An arginine on a β-strand of ferrous iron transport protein A, from a Chloroflexota bacterium, marked the site for this nanobody, with an isoleucine and a lysine nearby. Every structure here, and every gain, loss or lack of effect, was computed rather than measured.

Target: MVSLPPELAAKVEHAPNAPVDLIVRVKDDPSAHVHELESLGWIVRRTFSLTPSVAIKGPASASLALANKNWVLAIEEDKPVHTM

Starting nanobody: QVQLVESGGGLVQAGGSLRLSCAASGNTGSRYVVGWYRQTPGSQRELVATILIRGGSYAGNTNYVDSVKGRFTISGDNAKNTVYLQMSSLKPEDTAVYYCNLDDLDLPPGSDYDYWGQGTQVTVSS

Computed backbone of the complex, before any changes:
């Protein structure tokens, strides 16, 4: 289980339907988790091999279940610029 | 580059139905998500429903936020490059401007690569 970034956690609490783009860093092969992510309602954009991770899109509230997966190392928003 | 045109909004009594259309023109790519969003004044735009379009086919990878599950259905006609939102059992809290978005999944997320329509007003009276 991992902590959600504060801005994402605020969306989960106050704007659960807000769209989010996330980078999920994983312990192992990211492609092994694509079907599970899709079954949880995430749209998978792509996987990254160098730092094993998955880019996904979905509602902020779906992040809660994701944070509890034993294969998840970190969750970050996939936005290099400020949220306004 | 893609242009999106929403239509089908209007005024409807609670319990009624509307069908929104999002017609896309231009080069949409082969793997993209069309999403319906809605916004009331002073609030952030909320996700409503998404459909994944892959290889020229809308294959049924659809998702809905909890507040619309069972009432709204997103579907697509890939031959017409059009995505629909069928809204049933409408409630006053569904009143909003509804926006269509296209996100090409082979490109990075962000405003430079996202396409938005201008929106269509849905008003549900009690």
């Amino acid at each position: 289980m991992v902590s959600l970034p504060p801005e994402l956690a605020a969306k989960v609490e106050h704007a659960p339907n807000a769209p989010v783009d996330l980078i999920v860093r994983v312990k192992d092969d990211p492609s092994a988790h694509v079907h599970e992510l899709e079954s949880l309602g995430w749209i998978v954009r792509r996987t990254f091999s160098l730092t094993p991770s998955v880019a996904i899109k979905g509602p902020a509230s779906a992040s809660l279940a994701l944070a509890n997966k034993n294969w998840v190392l970190a969750i970050e928003e996939d936005k290099p610029v400020h949220t306004m | 580059q893609v242009q999106l045109v929403e239509s089908g909004g209007g005024l409807v009594q609670a319990g009624g139905s509307l069908r929104l259309s999002c017609a896309a023109s231009g080069n949409t790519g082969s793997r993209y998500v069309v999403g319906w969003y809605r916004q009331t004044p002073g609030s952030q735009r909320e996700l409503v429903a998404t459909i994944l379009i892959r290889g020229g086919s809308y294959a049924g990878n659809t998702n809905y936020v909890d507040s619309v599950k069972g009432r709204f259905t997103i579907s697509g006609d890939n031959a017409k490059n059009t995505v629909y939102l069928q809204m049933s059992s409408l409630k006053p809290e569904d009143t909003a401007v509804y926006y269509c978005n296209l996100d090409d999944l082979d490109l990075p997320p962000g405003s430079d690569y996202d396409y938005w329509g201008q929106g269509t007003q849905v008003t549900v009276s009690s």

Numbering runs sequentially along each chain, without an antibody scheme. That arginine, target Arg45, met the binder's CDR3, while target Ile43 touched side chains from all three CDRs. The binder's framework lay against target Asn17, Pro19, Gly41 and Pro59. Each variant was built on and compared with the best design so far, called the template.

## Variant 1: position 28

With p.Thr28Ile in CDR1, predicted binding was stronger, and this became the template. Neither threonine nor the more hydrophobic isoleucine touched the target consistently, so the contacts did not explain the gain.

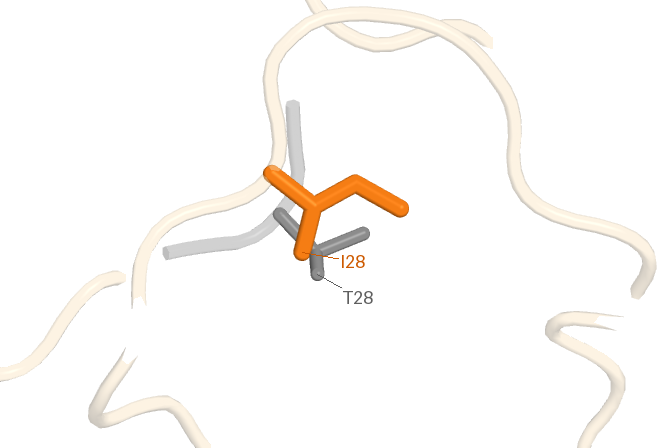
The p.Thr28Ile swap, old side chain gray and new orange, with no target residue (blue in other close-ups) near enough to draw. Each close-up shows one of several predicted models, with close polar atoms joined by dashes; the text follows the consensus of the predictions, so the two can differ.

## Variant 2: positions 103 and 110

The CDR3 pair p.Asp103Gly and p.Gly110Asp was predicted to bind far worse. Binder Asp103 had formed salt bridges with target Arg45 and Lys57, despite the like-charged target Asp21 nearby, while binder Gly110 had only grazed target Pro80. The variant could not be placed reliably. Losing the bridges was a plausible cause, though the swaps were not separated.

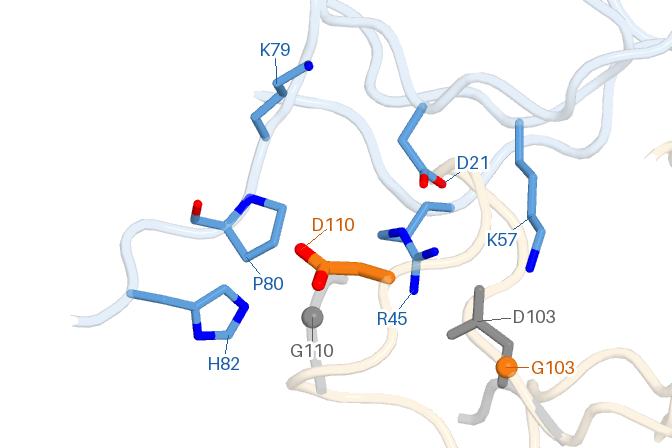
Swaps p.Asp103Gly and p.Gly110Asp laid onto the template's pose, with target Asp21, Arg45, Lys57 and Pro80.

## Variant 3: position 57

Predicted binding hardly changed with p.Ser57Asn in CDR2, and the template stayed. Neither of these small polar residues made lasting contact with the target.

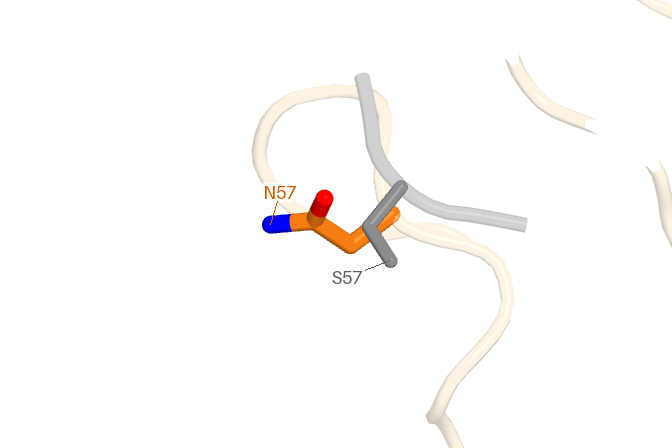
The p.Ser57Asn swap, with no target residue in drawing range.

## Variant 4: positions 107 and 109

Combining p.Leu107Ser and p.Pro109Gly in CDR3 made predicted binding much weaker. Binder Leu107 had hydrogen-bonded through its backbone to target Arg45, and binder Pro109 had rested against target Asp21, Arg45 and Asp78. No dependable binding arrangement emerged. Serine retains the same backbone groups, so the pair may have acted by altering the loop's shape.

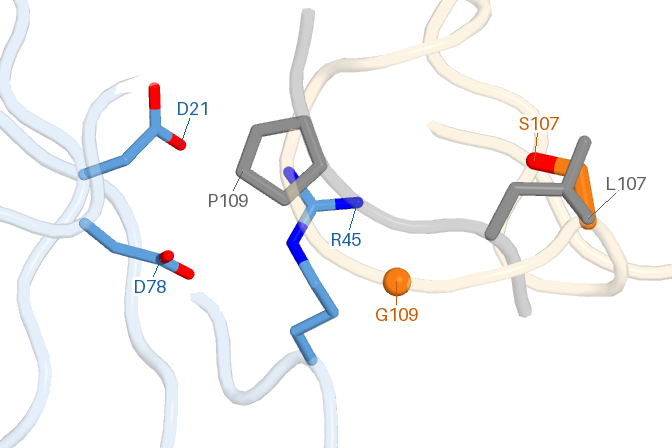
Swaps p.Leu107Ser and p.Pro109Gly on the template's pose, beside target Asp21, Arg45 and Asp78.

## Variant 5: positions 105 and 106

The variant carrying p.Leu105Phe and p.Asp106Ser was expected to be a far weaker binder. In CDR3, Leu105 had nestled against target Ile43 and Arg45, whereas Asp106 had no regular partner. The new complex was too uncertain to interpret. An aromatic ring may have suited leucine's spot poorly, but this pair alone could not establish that.

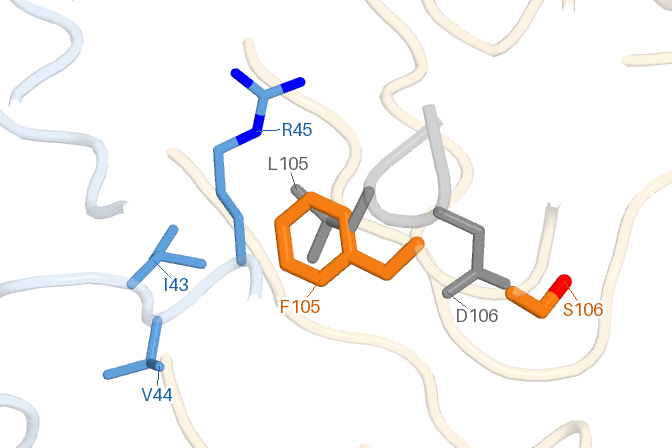
Swaps p.Leu105Phe and p.Asp106Ser, with target Ile43, Val44 and Arg45.

## Variant 6: position 33

After p.Val33Ala in CDR1, the design was predicted to bind about as well, and the swap was not kept. Alanine still touched target Ile43, suggesting that a smaller nonpolar group sufficed. Elsewhere, binder Arg54 gained a salt bridge to target Glu38, binder Pro109 reached target Arg46, and binder Asp103 was no longer close to target Asp21. Binder Arg31 and Leu107 lost their hydrogen bonds to target Arg45, perhaps offsetting those gains.

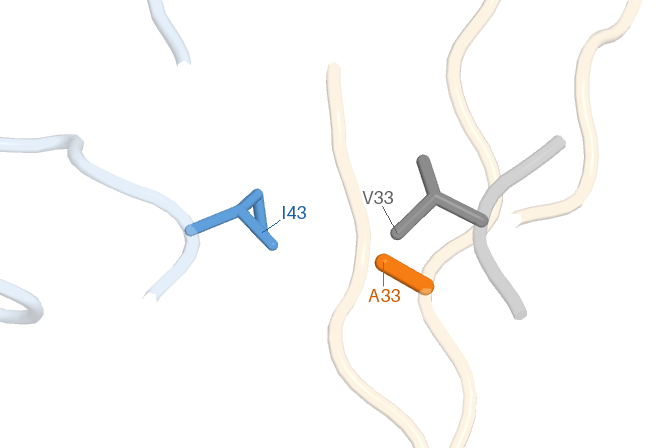
The p.Val33Ala swap beside target Ile43.

## Variant 7: position 109

Predicted binding was far weaker with p.Pro109Tyr. The binder's compact proline had fitted against target Asp21, Arg45 and Asp78, and with tyrosine there was no trustworthy placement. The larger side chain probably lacked room.

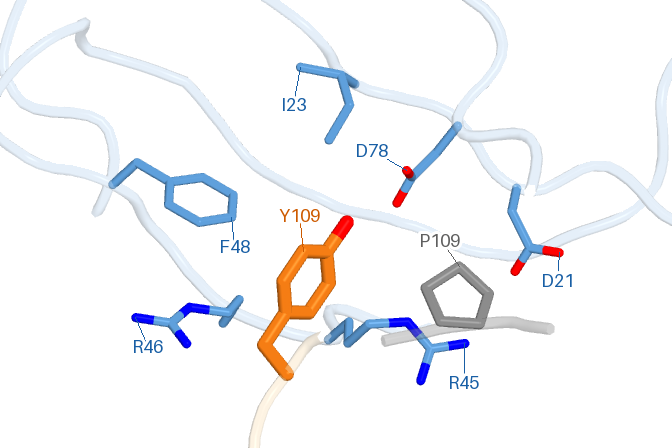
The p.Pro109Tyr swap overlaid on the template's pose, among target Asp21, Arg45, Phe48 and Asp78.

## Variant 8: positions 32 and 53

Together, p.Tyr32Ala in CDR1 and p.Ile53Val in CDR2 gave a design predicted to bind far better. Both joined p.Thr28Ile in the template. Neither position held a steady target contact before or after, but binder Leu52 now leaned on target Ile43. Trimming these side chains may have let the loops settle around that isoleucine, although neither swap could be credited individually.

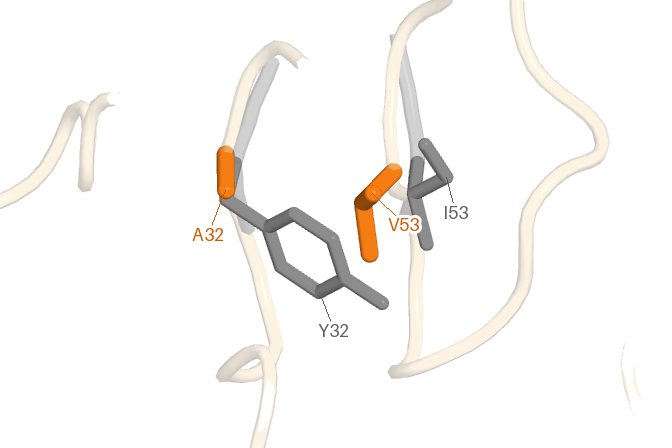
Swaps p.Tyr32Ala and p.Ile53Val, with no target residue close enough to show.

## Variant 9: positions 33 and 109

A much weaker binder was expected from p.Val33Tyr with p.Pro109Glu. Binder Val33 had touched target Ile43, and binder Pro109 had sat by target Asp21, Arg45 and Asp78. The variant found no convincing fit. Tyrosine's bulk, glutamate's charge near those aspartates, or both could have been responsible.

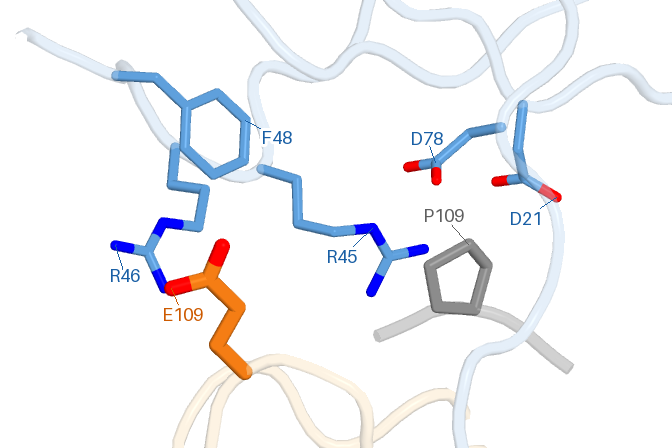
The p.Pro109Glu swap on the template's pose, near target Asp21, Arg45 and Asp78.

## Variant 10: positions 33 and 113

With p.Val33Glu and p.Tyr113Phe, the nanobody was predicted to bind worse. Binder position 33 traded its contact with target Ile43 for a salt bridge to target Lys57, while position 113 in CDR3 remained without a steady partner. The binder shifted, separating its Glu46 from target Asn17 and its Leu47 from target Asn17 and Pro59. The new bridge apparently did not repay the lost framework contacts.

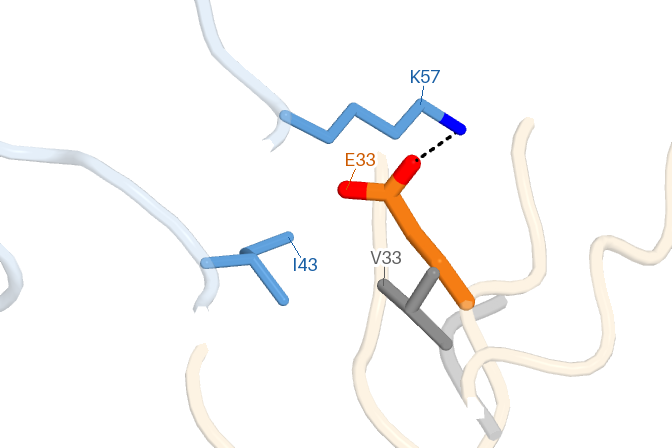
The p.Val33Glu swap with target Ile43 and Lys57.

## Variant 11: position 108

The CDR3 swap p.Pro108Gly left predicted binding essentially level and was not adopted. Proline had only brushed target Arg45. The glycine backbone hydrogen-bonded to target Arg46, as did the backbones of binder Leu105 and Asp106, while binder Leu107 lost its bond to target Arg45. The loop seemed to exchange partners without net benefit.

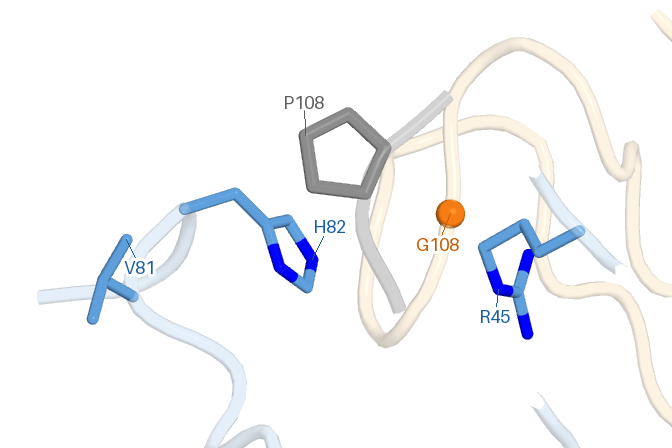
The p.Pro108Gly swap near target Arg45, Val81 and His82.

## Variant 12: positions 31 and 33

Pairing p.Arg31Asn with p.Val33Trp in CDR1 made predicted binding far weaker. Binder Arg31 had hydrogen-bonded to the backbone of target Val44 and Arg45, next to where binder Val33 met target Ile43. The variant's position on the target was unresolved. Asparagine may have been too short to reach the strand, or tryptophan too large to fit.

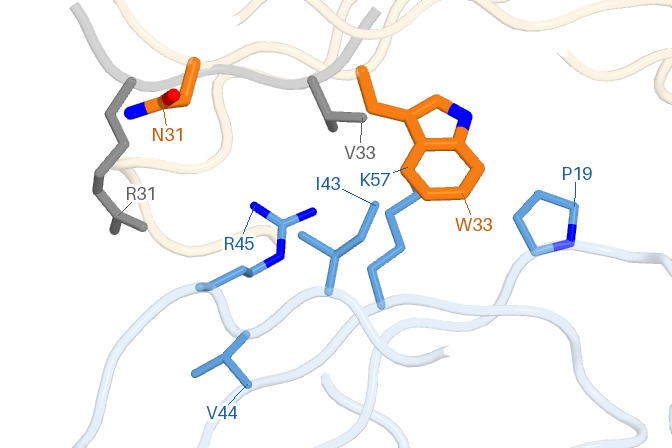
Swaps p.Arg31Asn and p.Val33Trp, with target Ile43, Val44, Arg45 and Lys57.

## Variant 13: position 105

On its own, p.Leu105Phe was predicted to bind much worse. Phenylalanine still contacted target Ile43 and Arg45, and binder Asp103 even added packing against target Lys57, so the contacts offered no clear explanation. Leucine's branched shape perhaps fitted better than a flat ring. This swap could therefore have been enough to account for variant 5.

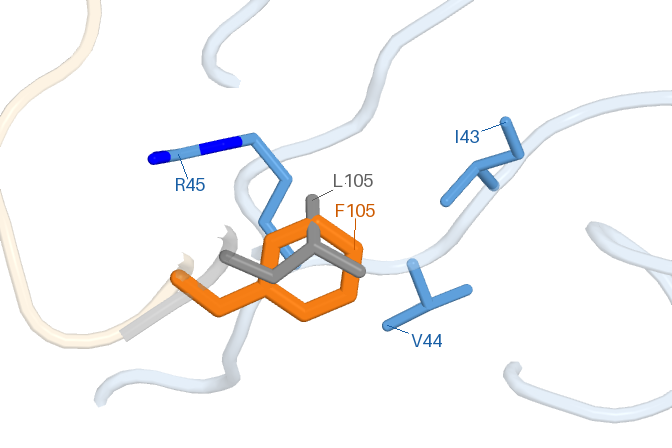
The p.Leu105Phe swap beside target Ile43, Val44 and Arg45.

## Variant 14: positions 103 and 104

The design with p.Asp103Gly and p.Asp104Leu was expected to be a far weaker binder. Binder Asp103 had bridged target Arg45 and Lys57, and the backbone of binder Asp104 had hydrogen-bonded to the same arginine. No reliable complex was obtained. As in variant 2, removing the carboxylate at 103 was the likely problem, again with a second swap clouding the comparison.

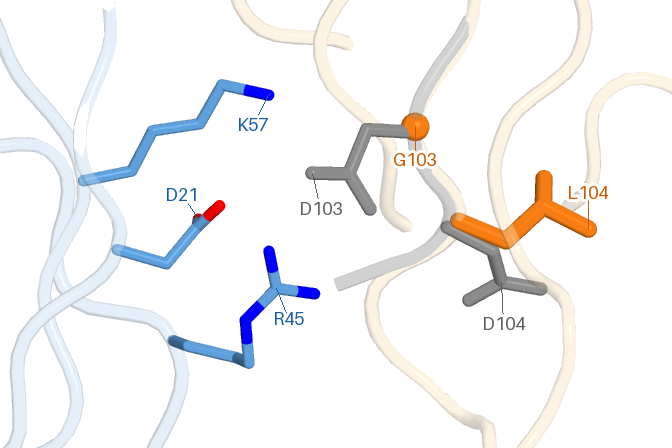
Swaps p.Asp103Gly and p.Asp104Leu laid onto the template's pose, with target Asp21, Arg45 and Lys57.

## Variant 15: position 109

With p.Pro109Gly alone, predicted binding was about the same, and the template kept its proline. Glycine only skimmed target Asp21, Arg45 and Asp78, so proline's closer packing appeared dispensable. That pointed to p.Leu107Ser, or the combination, as the trouble in variant 4, although the template had since changed.

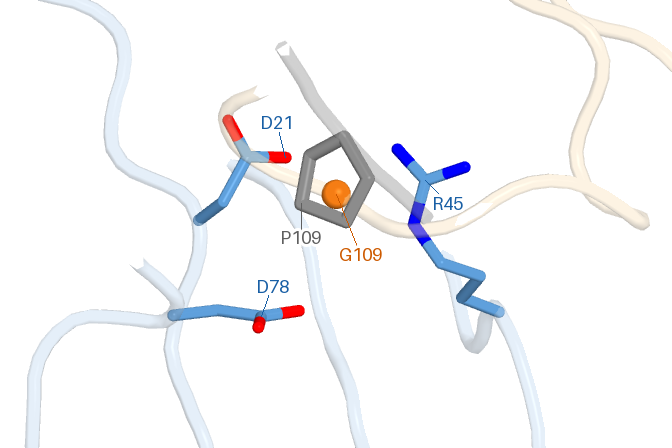
The p.Pro109Gly swap near target Asp21, Arg45 and Asp78.

## Variant 16: position 103

Reversing a charge with p.Asp103Arg gave much weaker predicted binding. The binder's aspartate had paired with target Arg45 and Lys57, and the arginine variant could not be positioned with confidence. Repulsion from those positive residues, or added bulk, presumably outweighed any attraction to target Asp21.

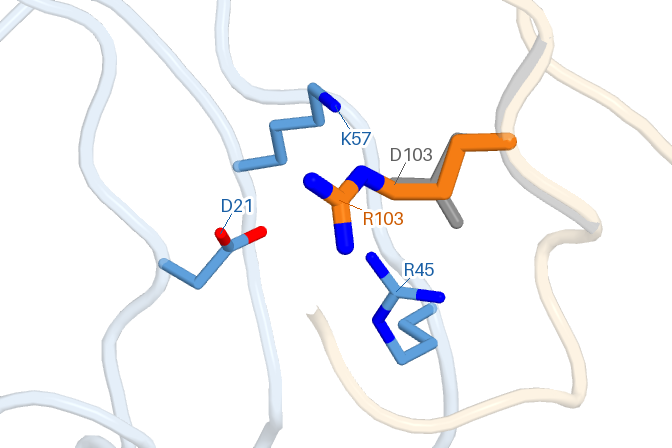
The p.Asp103Arg swap on the template's pose, among target Asp21, Arg45 and Lys57.

## Variant 17: positions 105 and 112

The CDR3 combination p.Leu105Lys and p.Asp112Asn was predicted to bind far worse. Binder Leu105 had lain against target Ile43 and Arg45, while binder Asp112 had no persistent contact. No credible binding mode remained. Lysine probably sat poorly beside a hydrophobic residue and another positive charge, though its effect was not isolated.

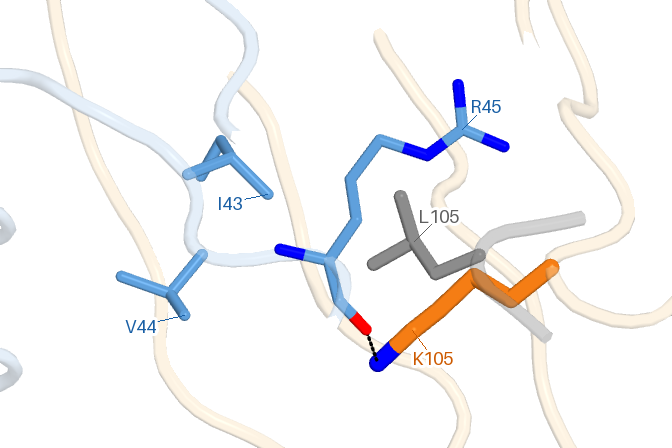
The p.Leu105Lys swap with target Ile43, Val44 and Arg45.

## What the predictions favored

The best design was variant 8, carrying p.Thr28Ile, p.Tyr32Ala and p.Ile53Val. It was predicted to bind far better than the start, with moderate confidence in its modelled interface.

Final nanobody: QVQLVESGGGLVQAGGSLRLSCAASGNIGSRAVVGWYRQTPGSQRELVATILVRGGSYAGNTNYVDSVKGRFTISGDNAKNTVYLQMSSLKPEDTAVYYCNLDDLDLPPGSDYDYWGQGTQVTVSS

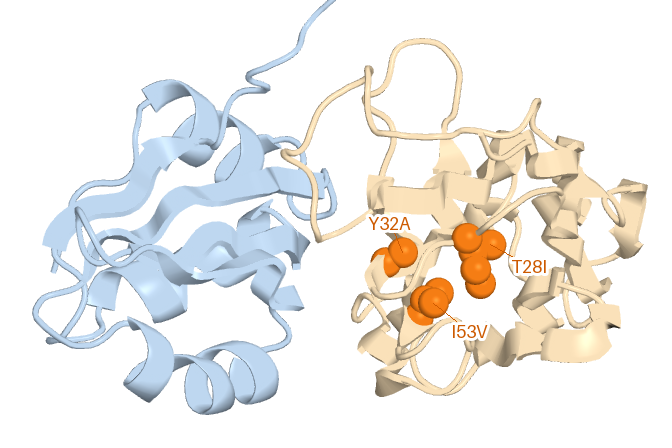
The final complex, target pale blue and binder pale orange, with side chains changed from the start as orange spheres.

The predicted gains came from positions without steady target contact, so the predictions favored adjusting nearby loop residues while preserving the interface. That interface included binder Arg31 bonding to the backbone of target Val44 and Arg45, the CDR3 backbone holding target Arg45, and binder Thr50 and Leu52 against target Ile43. In the framework, Tyr37 met target Pro19 and Lys57, while Glu46, Leu47 and Val65 met target Asn17.

Among binder side chains, the predictions favored aspartate at 103 to pair with target Arg45 and Lys57, leucine at 105 against target Ile43 and Arg45, a small nonpolar residue at 33, and compact proline or glycine at 109. They argued against removing or reversing the charge at 103, placing aromatic bulk at 33, 105 or 109, and gaining a salt bridge at the expense of framework contacts. Charged residues at 33, 105 and 109 also looked unfavorable, though that evidence came only from paired swaps.